# Shaping a nanobody against a Dyadobacter DNA-binding protein

Our target is a UPF0278-family DNA-binding protein from Dyadobacter, or possibly one domain of it. The site is a largely helical surface mixing hydrophobic and charged side chains. Every structure and binding effect here is a computational prediction, with no experimental measurement behind it.

The target: MDQLDSFDRDIHSMTGFIENIENALALLSLDCNADPAVYAELVRNKMDYAGLLEDVKKKREAYIVSRQQNATGKATAATKKEYDRRNKAYLSTRSNYLKPGDN

The starting nanobody: QVQLQESGGGLVQAGGSLRLSCAASRSLSGISSMNWYRQPPGMQRELVATIKPFGLTNYADSVKGRFTISRDRARNTVYLQMNSLKPEDTGVYYCNARRISLSRLREEEYWGQGTQVTVSS

The two are predicted to dock like this:
Amino acid sequence: MDQLDSFDRDIHSMTGFIENIENALALLSLDCNADPAVYAELVRNKMDYAGLLEDVKKKREAYIVSRQQNATGKATAATKKEYDRRNKAYLSTRSNYLKPGDN
Amino acid sequence: QVQLQESGGGLVQAGGSLRLSCAASRSLSGISSMNWYRQPPGMQRELVATIKPFGLTNYADSVKGRFTISRDRARNTVYLQMNSLKPEDTGVYYCNARRISLSRLREEEYWGQGTQVTVSS
């Protein structure tokens, strides 16, 4: 599995999670019985996850730039081996993530 | 509807380590946090550590660098690894789950029964 695929999967999952929060906020704004504390907590979570999503996007961008620089300078087995090593490490760390739908 | 069961408490010498576990009876959906609180003797319950989706964690200043919260999703279990324990870490440790169901749009909170941690000097 390519590290770009892993970033894209994480970005897709986080984006969906944030969209679900946005939909919940919209429903709460129409509900005269809505608990203000629930609304406030969802706003806090939206902001936290928006920040996290932006961080993942920046990491993806940095990876693309690094990969492009290596490809234009040289396309060697050592360079590919290093990219594969980083991707394996990322995937191992990523396996500790809690799926967005589980929370 | 969600039952939380703590384990791993006990007596340990200062400088030692303990690992607390909190097993949930089922997985939680929506916006959730799993939390560890502690209640020192004669004091109010205080938040120790929080874990949220996508690995967001937060710690009380008094335990930062010494305690680590983690989650095993497959086992519906949250852990608190406590290293470099001090006598002031003594207290009853409670597992807590907070959840906002995105389909029901309401907040739910669940508490475990607590587990005693005693750190001798």

Residues are numbered sequentially along each chain. We compare each candidate with the parent sequence, the best design so far.

## 1. I100->H + E107->M

We begin in the nanobody's CDR3, where I100 rests against target V38, E41 and L42, and E107 grazes V38. This candidate is a poorer predicted binder, so the parent stays. No reliable pose emerges, though polar histidine may suit that mostly hydrophobic patch less well.

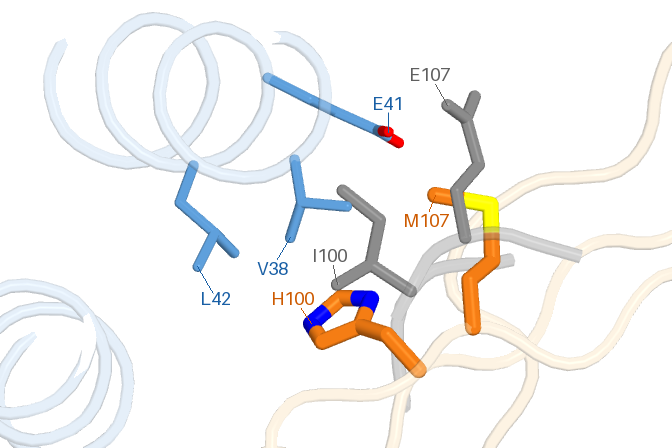
I100->H + E107->M beside target V38, E41 and L42, with old side chains gray, new ones orange and target residues blue. Here and below, any dashes link polar atoms that lie close in one sampled model; a bond that most other predictions lack is treated as absent in the text.

## 2. L105->V + E107->A

In CDR3, L105 lies against target A24 and L28, while E107 skims V38. The candidate scores far above the parent and replaces it.

V105 keeps leucine's contacts and adds target L27; A107 still skims V38. Elsewhere, binder R98 forms a salt bridge with target E41, K52 hydrogen-bonds to target N45, and F54 trades target L52 for S13. Smaller side chains may let the loop settle, and losing a glutamate may help near an acidic target, but we cannot separate the mutations.

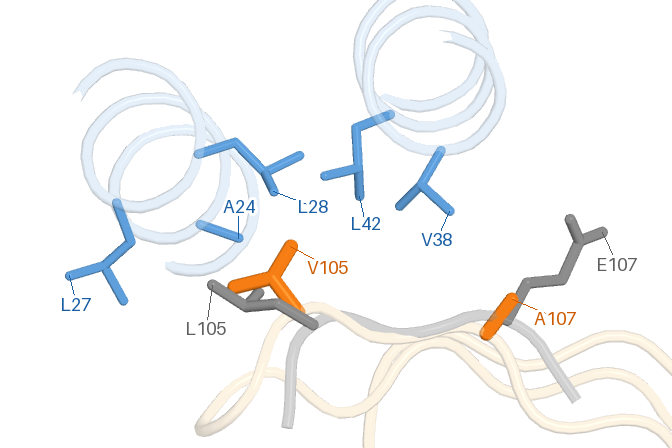
L105->V + E107->A with target A24, L27, L28, V38 and L42.

## 3. F54->Q + I100->V

F54, in CDR2, covers target S13, M14, F17 and Y49; I100 meets target V38, E41 and L42. The result is a much poorer predicted binder, and we drop it. Its pose is uncertain, but both mutations remove hydrophobic surface, a plausible cost.

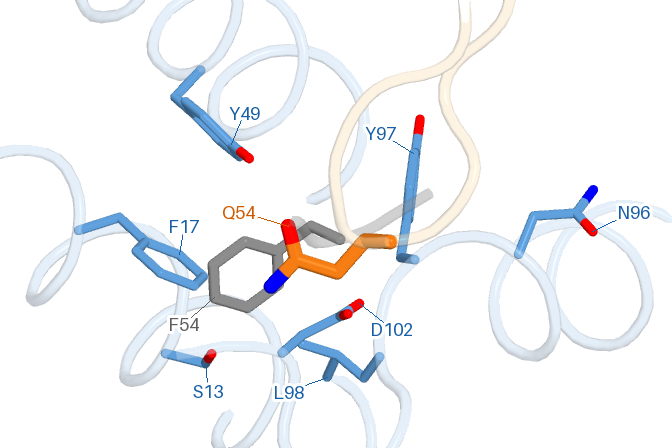
F54->Q with target residues including S13, F17 and Y49.

## 4. K52->R + N58->D

Both positions are in CDR2. K52 hydrogen-bonds to target N45, and N58 has no lasting contact. This pair scores above the parent, and we carry both forward.

R52 keeps the hydrogen bond while packing against and salt-bridging target D48, which binder L56 releases. Arginine's broad, charged tip probably serves both partners at once. D58 makes no stable contact here, though it may contribute.

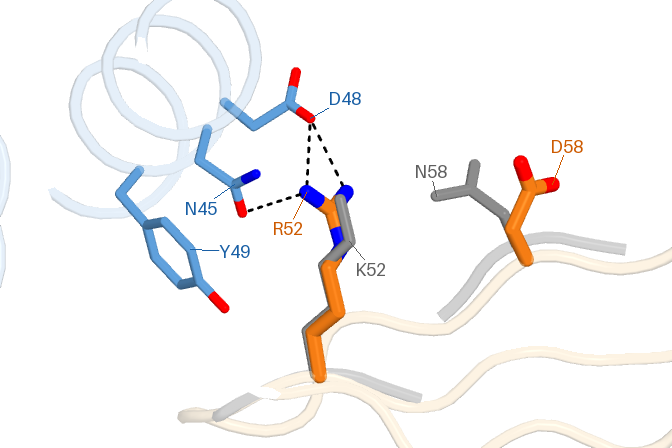
K52->R + N58->D with target N45, D48 and Y49.

## 5. S29->G + I100->T + A107->I

S29, in CDR1, brushes target N103. I100 sits on target V38, E41 and L42, and A107 grazes V38. We get a far poorer predicted binder and keep the parent.

G29 loses contact, and T100 only skims its patch. I107 reaches target A37, but binder V105 leaves target A24 and L27, and R52 approaches the like-charged target R44. Weakened hydrophobic packing by CDR3 may be responsible.

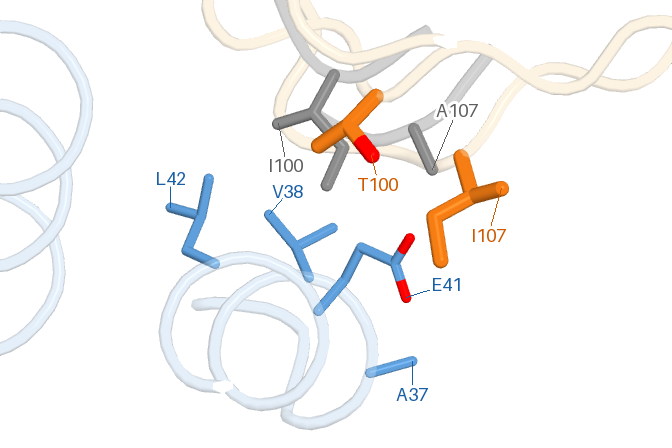
I100->T + A107->I with target A37, V38, E41 and L42.

## 6. R98->H + I100->Y

Within CDR3, R98 salt-bridges target E41, and I100 packs on V38, E41 and L42. Changing both scores far below the parent, which stays.

Y100 retains isoleucine's contacts, whereas H98 has no steady partner. Histidine is shorter and mostly uncharged, so the lost salt bridge is the likelier culprit.

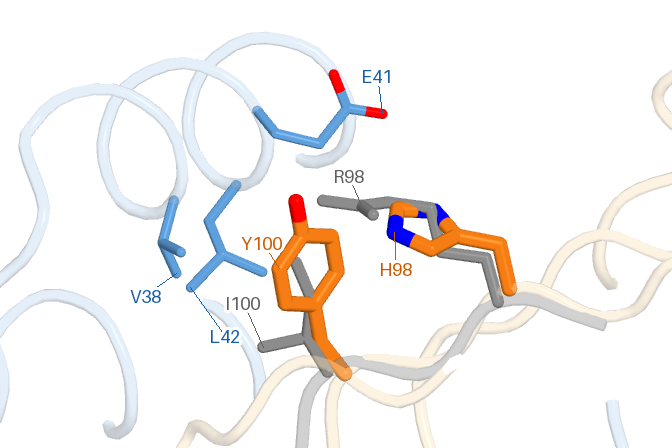
R98->H + I100->Y with target V38, E41 and L42.

## 7. R52->K + V105->Y

R52 engages target N45 and D48, and V105 nestles against target A24, L27 and L28. The candidate is a much poorer predicted binder and is set aside.

K52 keeps only the D48 salt bridge, and binder P53 loses its backbone hydrogen bond to target Y49. Y105 touches the same residues as valine, but its bulk may disturb how the nanobody sits.

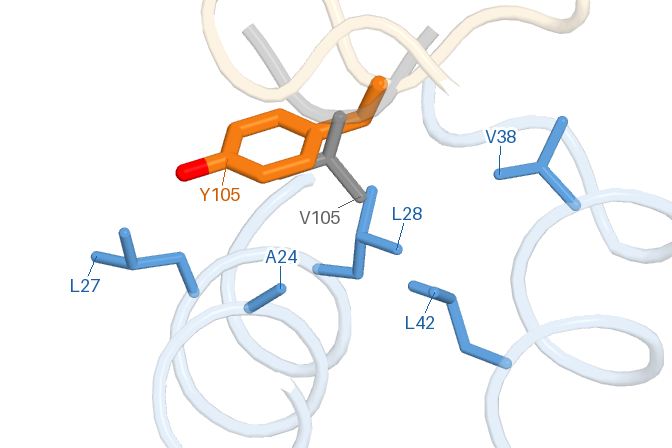
V105->Y with target A24, L27, L28, V38 and L42.

## 8. I31->W + P53->F

I31, in CDR1, contacts target F17, I21 and L42. P53, in CDR2, packs on target F17 and Y49 and hydrogen-bonds to Y49 through its backbone. This candidate scores well below the parent, so neither mutation survives.

W31 finds no stable contact, and F53 lies against target L98, K99 and P100 instead. These rings are probably too large for the spaces around F17.

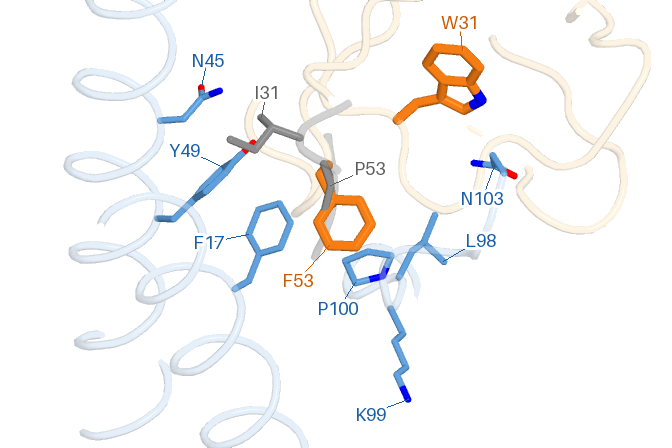
I31->W + P53->F with target residues including F17, Y49, L98, K99 and P100.

## 9. R52->T + R98->N

These arginines pair with target D48 and E41 respectively, and R52 also hydrogen-bonds to N45. Replacing them gives a far poorer predicted binder, which we discard. There is no trustworthy pose, but short, neutral side chains cannot form those salt bridges.

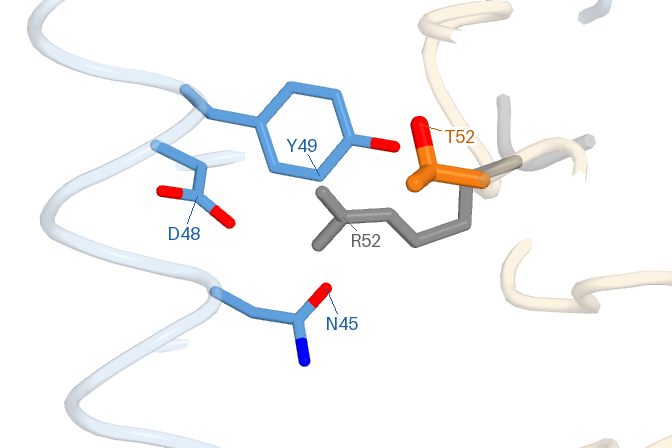
R52->T laid onto the parent's pose, with target N45, D48 and Y49.

## 10. P53->L + L102->Q

P53 sits against target F17 and Y49, while L102, in CDR3, touches target N20. The pair scores below the parent and is not kept.

L53 preserves the packing but loses the backbone hydrogen bond, and Q102 makes no lasting contact. Binder I31 also leaves target F17, I21 and L42, suggesting that proline's rigid shape helps organize the neighboring loop.

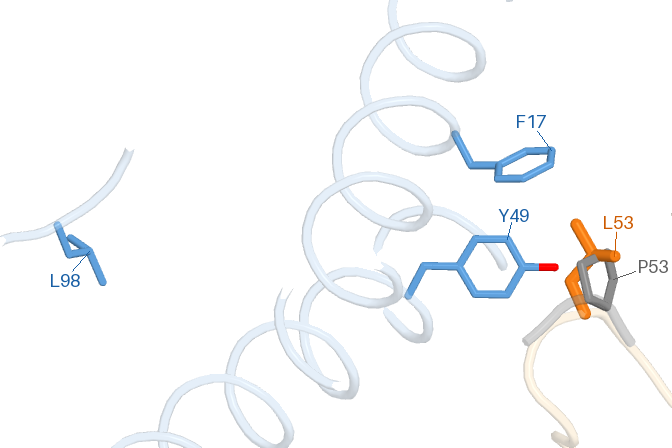
P53->L with target F17, Y49 and L98.

## 11. G30->I + R52->W + L102->Y

G30, in CDR1, grazes target F17; R52 holds target N45 and D48; L102 meets target N20. Together the mutations make a much poorer predicted binder, leaving the parent in place. Without a dependable pose, we can only suspect crowding and the lost positive charge.

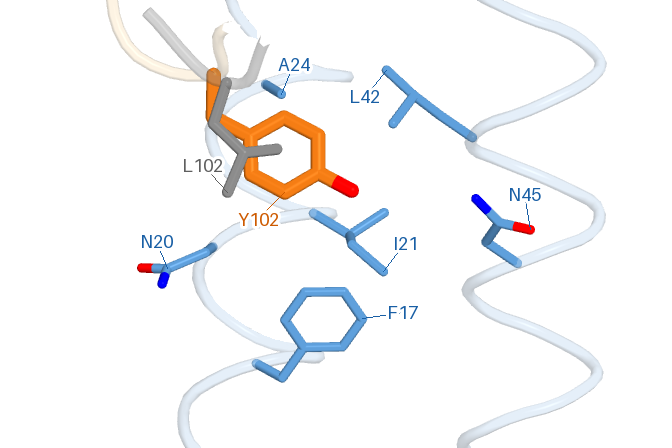
L102->Y with target residues including N20, I21 and A24.

## 12. P53->L + S103->E

Again we change P53, which contacts target F17 and Y49, now alongside S103, a CDR3 residue with no steady partner. The candidate scores far below the parent and is dropped.

L53 adds target L98 but again lacks the hydrogen bond, and binder I31 loses target L42. E103 remains unengaged. The recurring losses point toward proline's importance, although the added charge could also matter.

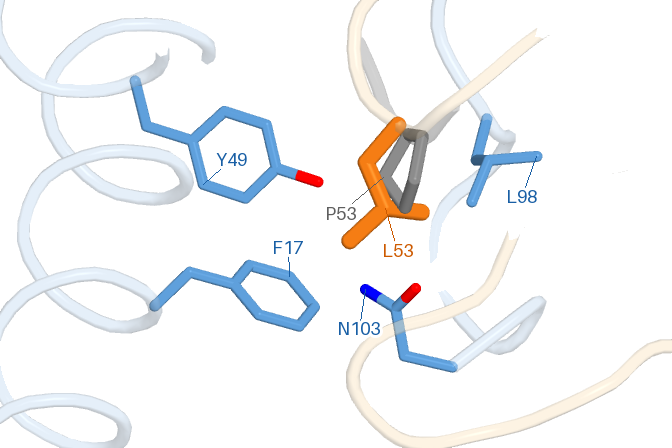
P53->L with target F17, Y49, L98 and N103.

## 13. L28->I + S32->H + L102->D

The nanobody's L28 and S32, in CDR1, have no stable contacts, and L102 rests on target N20. This is a better predicted binder, and it becomes the parent.

I28 and H32 stay unengaged, and D102 just brushes target L27. Binder R106 gains a salt bridge with target D31, while I100 gives up target V38 and E41. A CDR3 rearrangement may explain the gain, but the contacts single out no mutation.

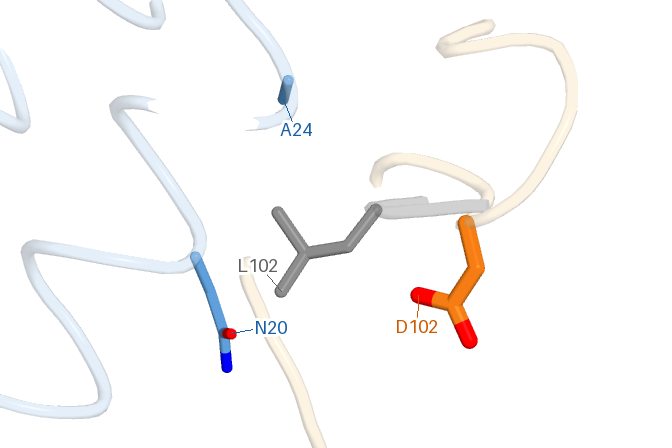
L102->D with target N20 and A24.

## 14. G30->L + L56->T

G30 lightly touches target F17, and L56, in CDR2, packs against target Y49 and L52. The candidate scores far below the parent, which we retain. No convincing pose appears; leucine may crowd glycine's position, while threonine offers less hydrophobic surface at 56.

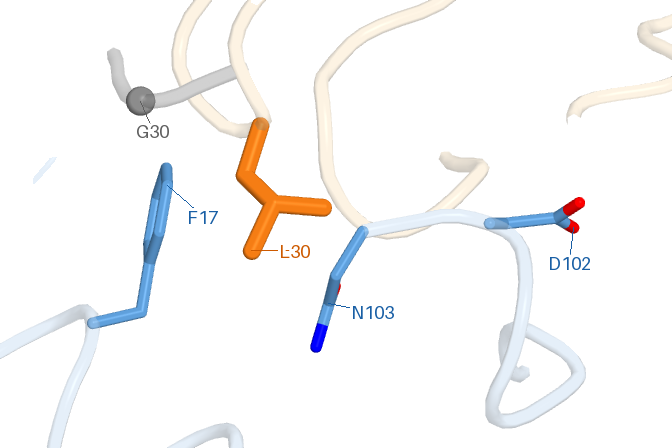
G30->L laid onto the parent's pose, with target F17, D102 and N103.

## 15. I31->V + I100->M + S103->D

I31 lies among target F17, I21 and L42; I100 touches target L42; S103 has no steady contact. We obtain a much poorer predicted binder and pass over it.

M100 keeps L42 and D103 stays unengaged, but V31 abandons its patch and only grazes target Y97. Binder P53's hydrogen bond and R106's salt bridge disappear. Valine may be too short to anchor CDR1.

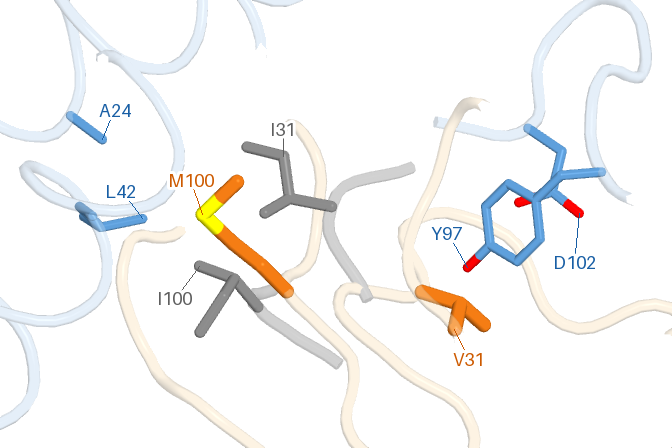
I31->V + I100->M with target A24, L42, Y97 and D102, the parent laid onto the new pose.

## 16. F54->L + L56->V + V105->W

F54 covers target S13, M14, F17 and Y49, L56 meets target Y49 and L52, and V105 contacts target A24, L27 and L28. The candidate scores far below the parent and is not adopted.

The pose shifts. L54 moves to target D48, Y49 and L52, V56 only skims D48, and W105 swaps target L27 for L42. Binder R52 loses its N45 hydrogen bond. Shrinking CDR2 side chains while enlarging one in CDR3 probably unseats the nanobody.

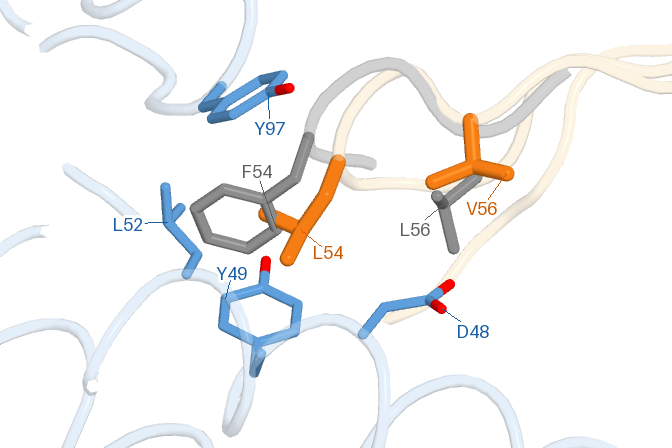
F54->L + L56->V with target D48, Y49, L52 and Y97, the parent laid onto the new pose.

## What this target wants

The best design is candidate 13, a far better predicted binder than the start, with a confidently modelled interface. It carries L28->I + S32->H + K52->R + N58->D + L102->D + L105->V + E107->A.

Its sequence: QVQLQESGGGLVQAGGSLRLSCAASRSISGIHSMNWYRQPPGMQRELVATIRPFGLTDYADSVKGRFTISRDRARNTVYLQMNSLKPEDTGVYYCNARRISDSRVRAEEYWGQGTQVTVSS

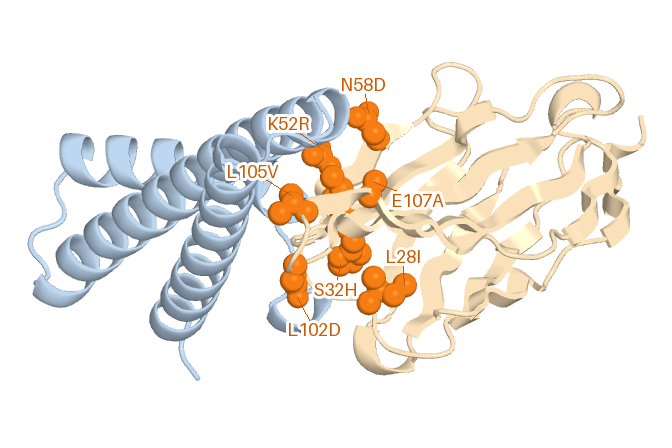
The final complex, with the target pale blue, the nanobody pale orange and side chains that differ from the start as orange spheres.

The predictions favor a closely fitted hydrophobic core: binder I31, P53 and F54 around target F17, with P53 also hydrogen-bonding to target Y49, and L56 against target Y49 and L52. In CDR3, they favor isoleucine at 100 against target L42 and a compact valine at 105 against target A24, L27 and L28.

Around that core, they favor complementary charges. Binder R52, R98 and R106 pair with target D48, E41 and D31 respectively, and R52 also hydrogen-bonds to N45. In the final model, binder D58 salt-bridges target R44, perhaps offsetting R44's closeness to R52.

They disfavor large aromatics at binder positions 31, 53 and 105, bulk at 30, smaller or polar replacements in the core, and losing P53, R52 or R98. Since the mutations always came in groups, each of these preferences is an inference.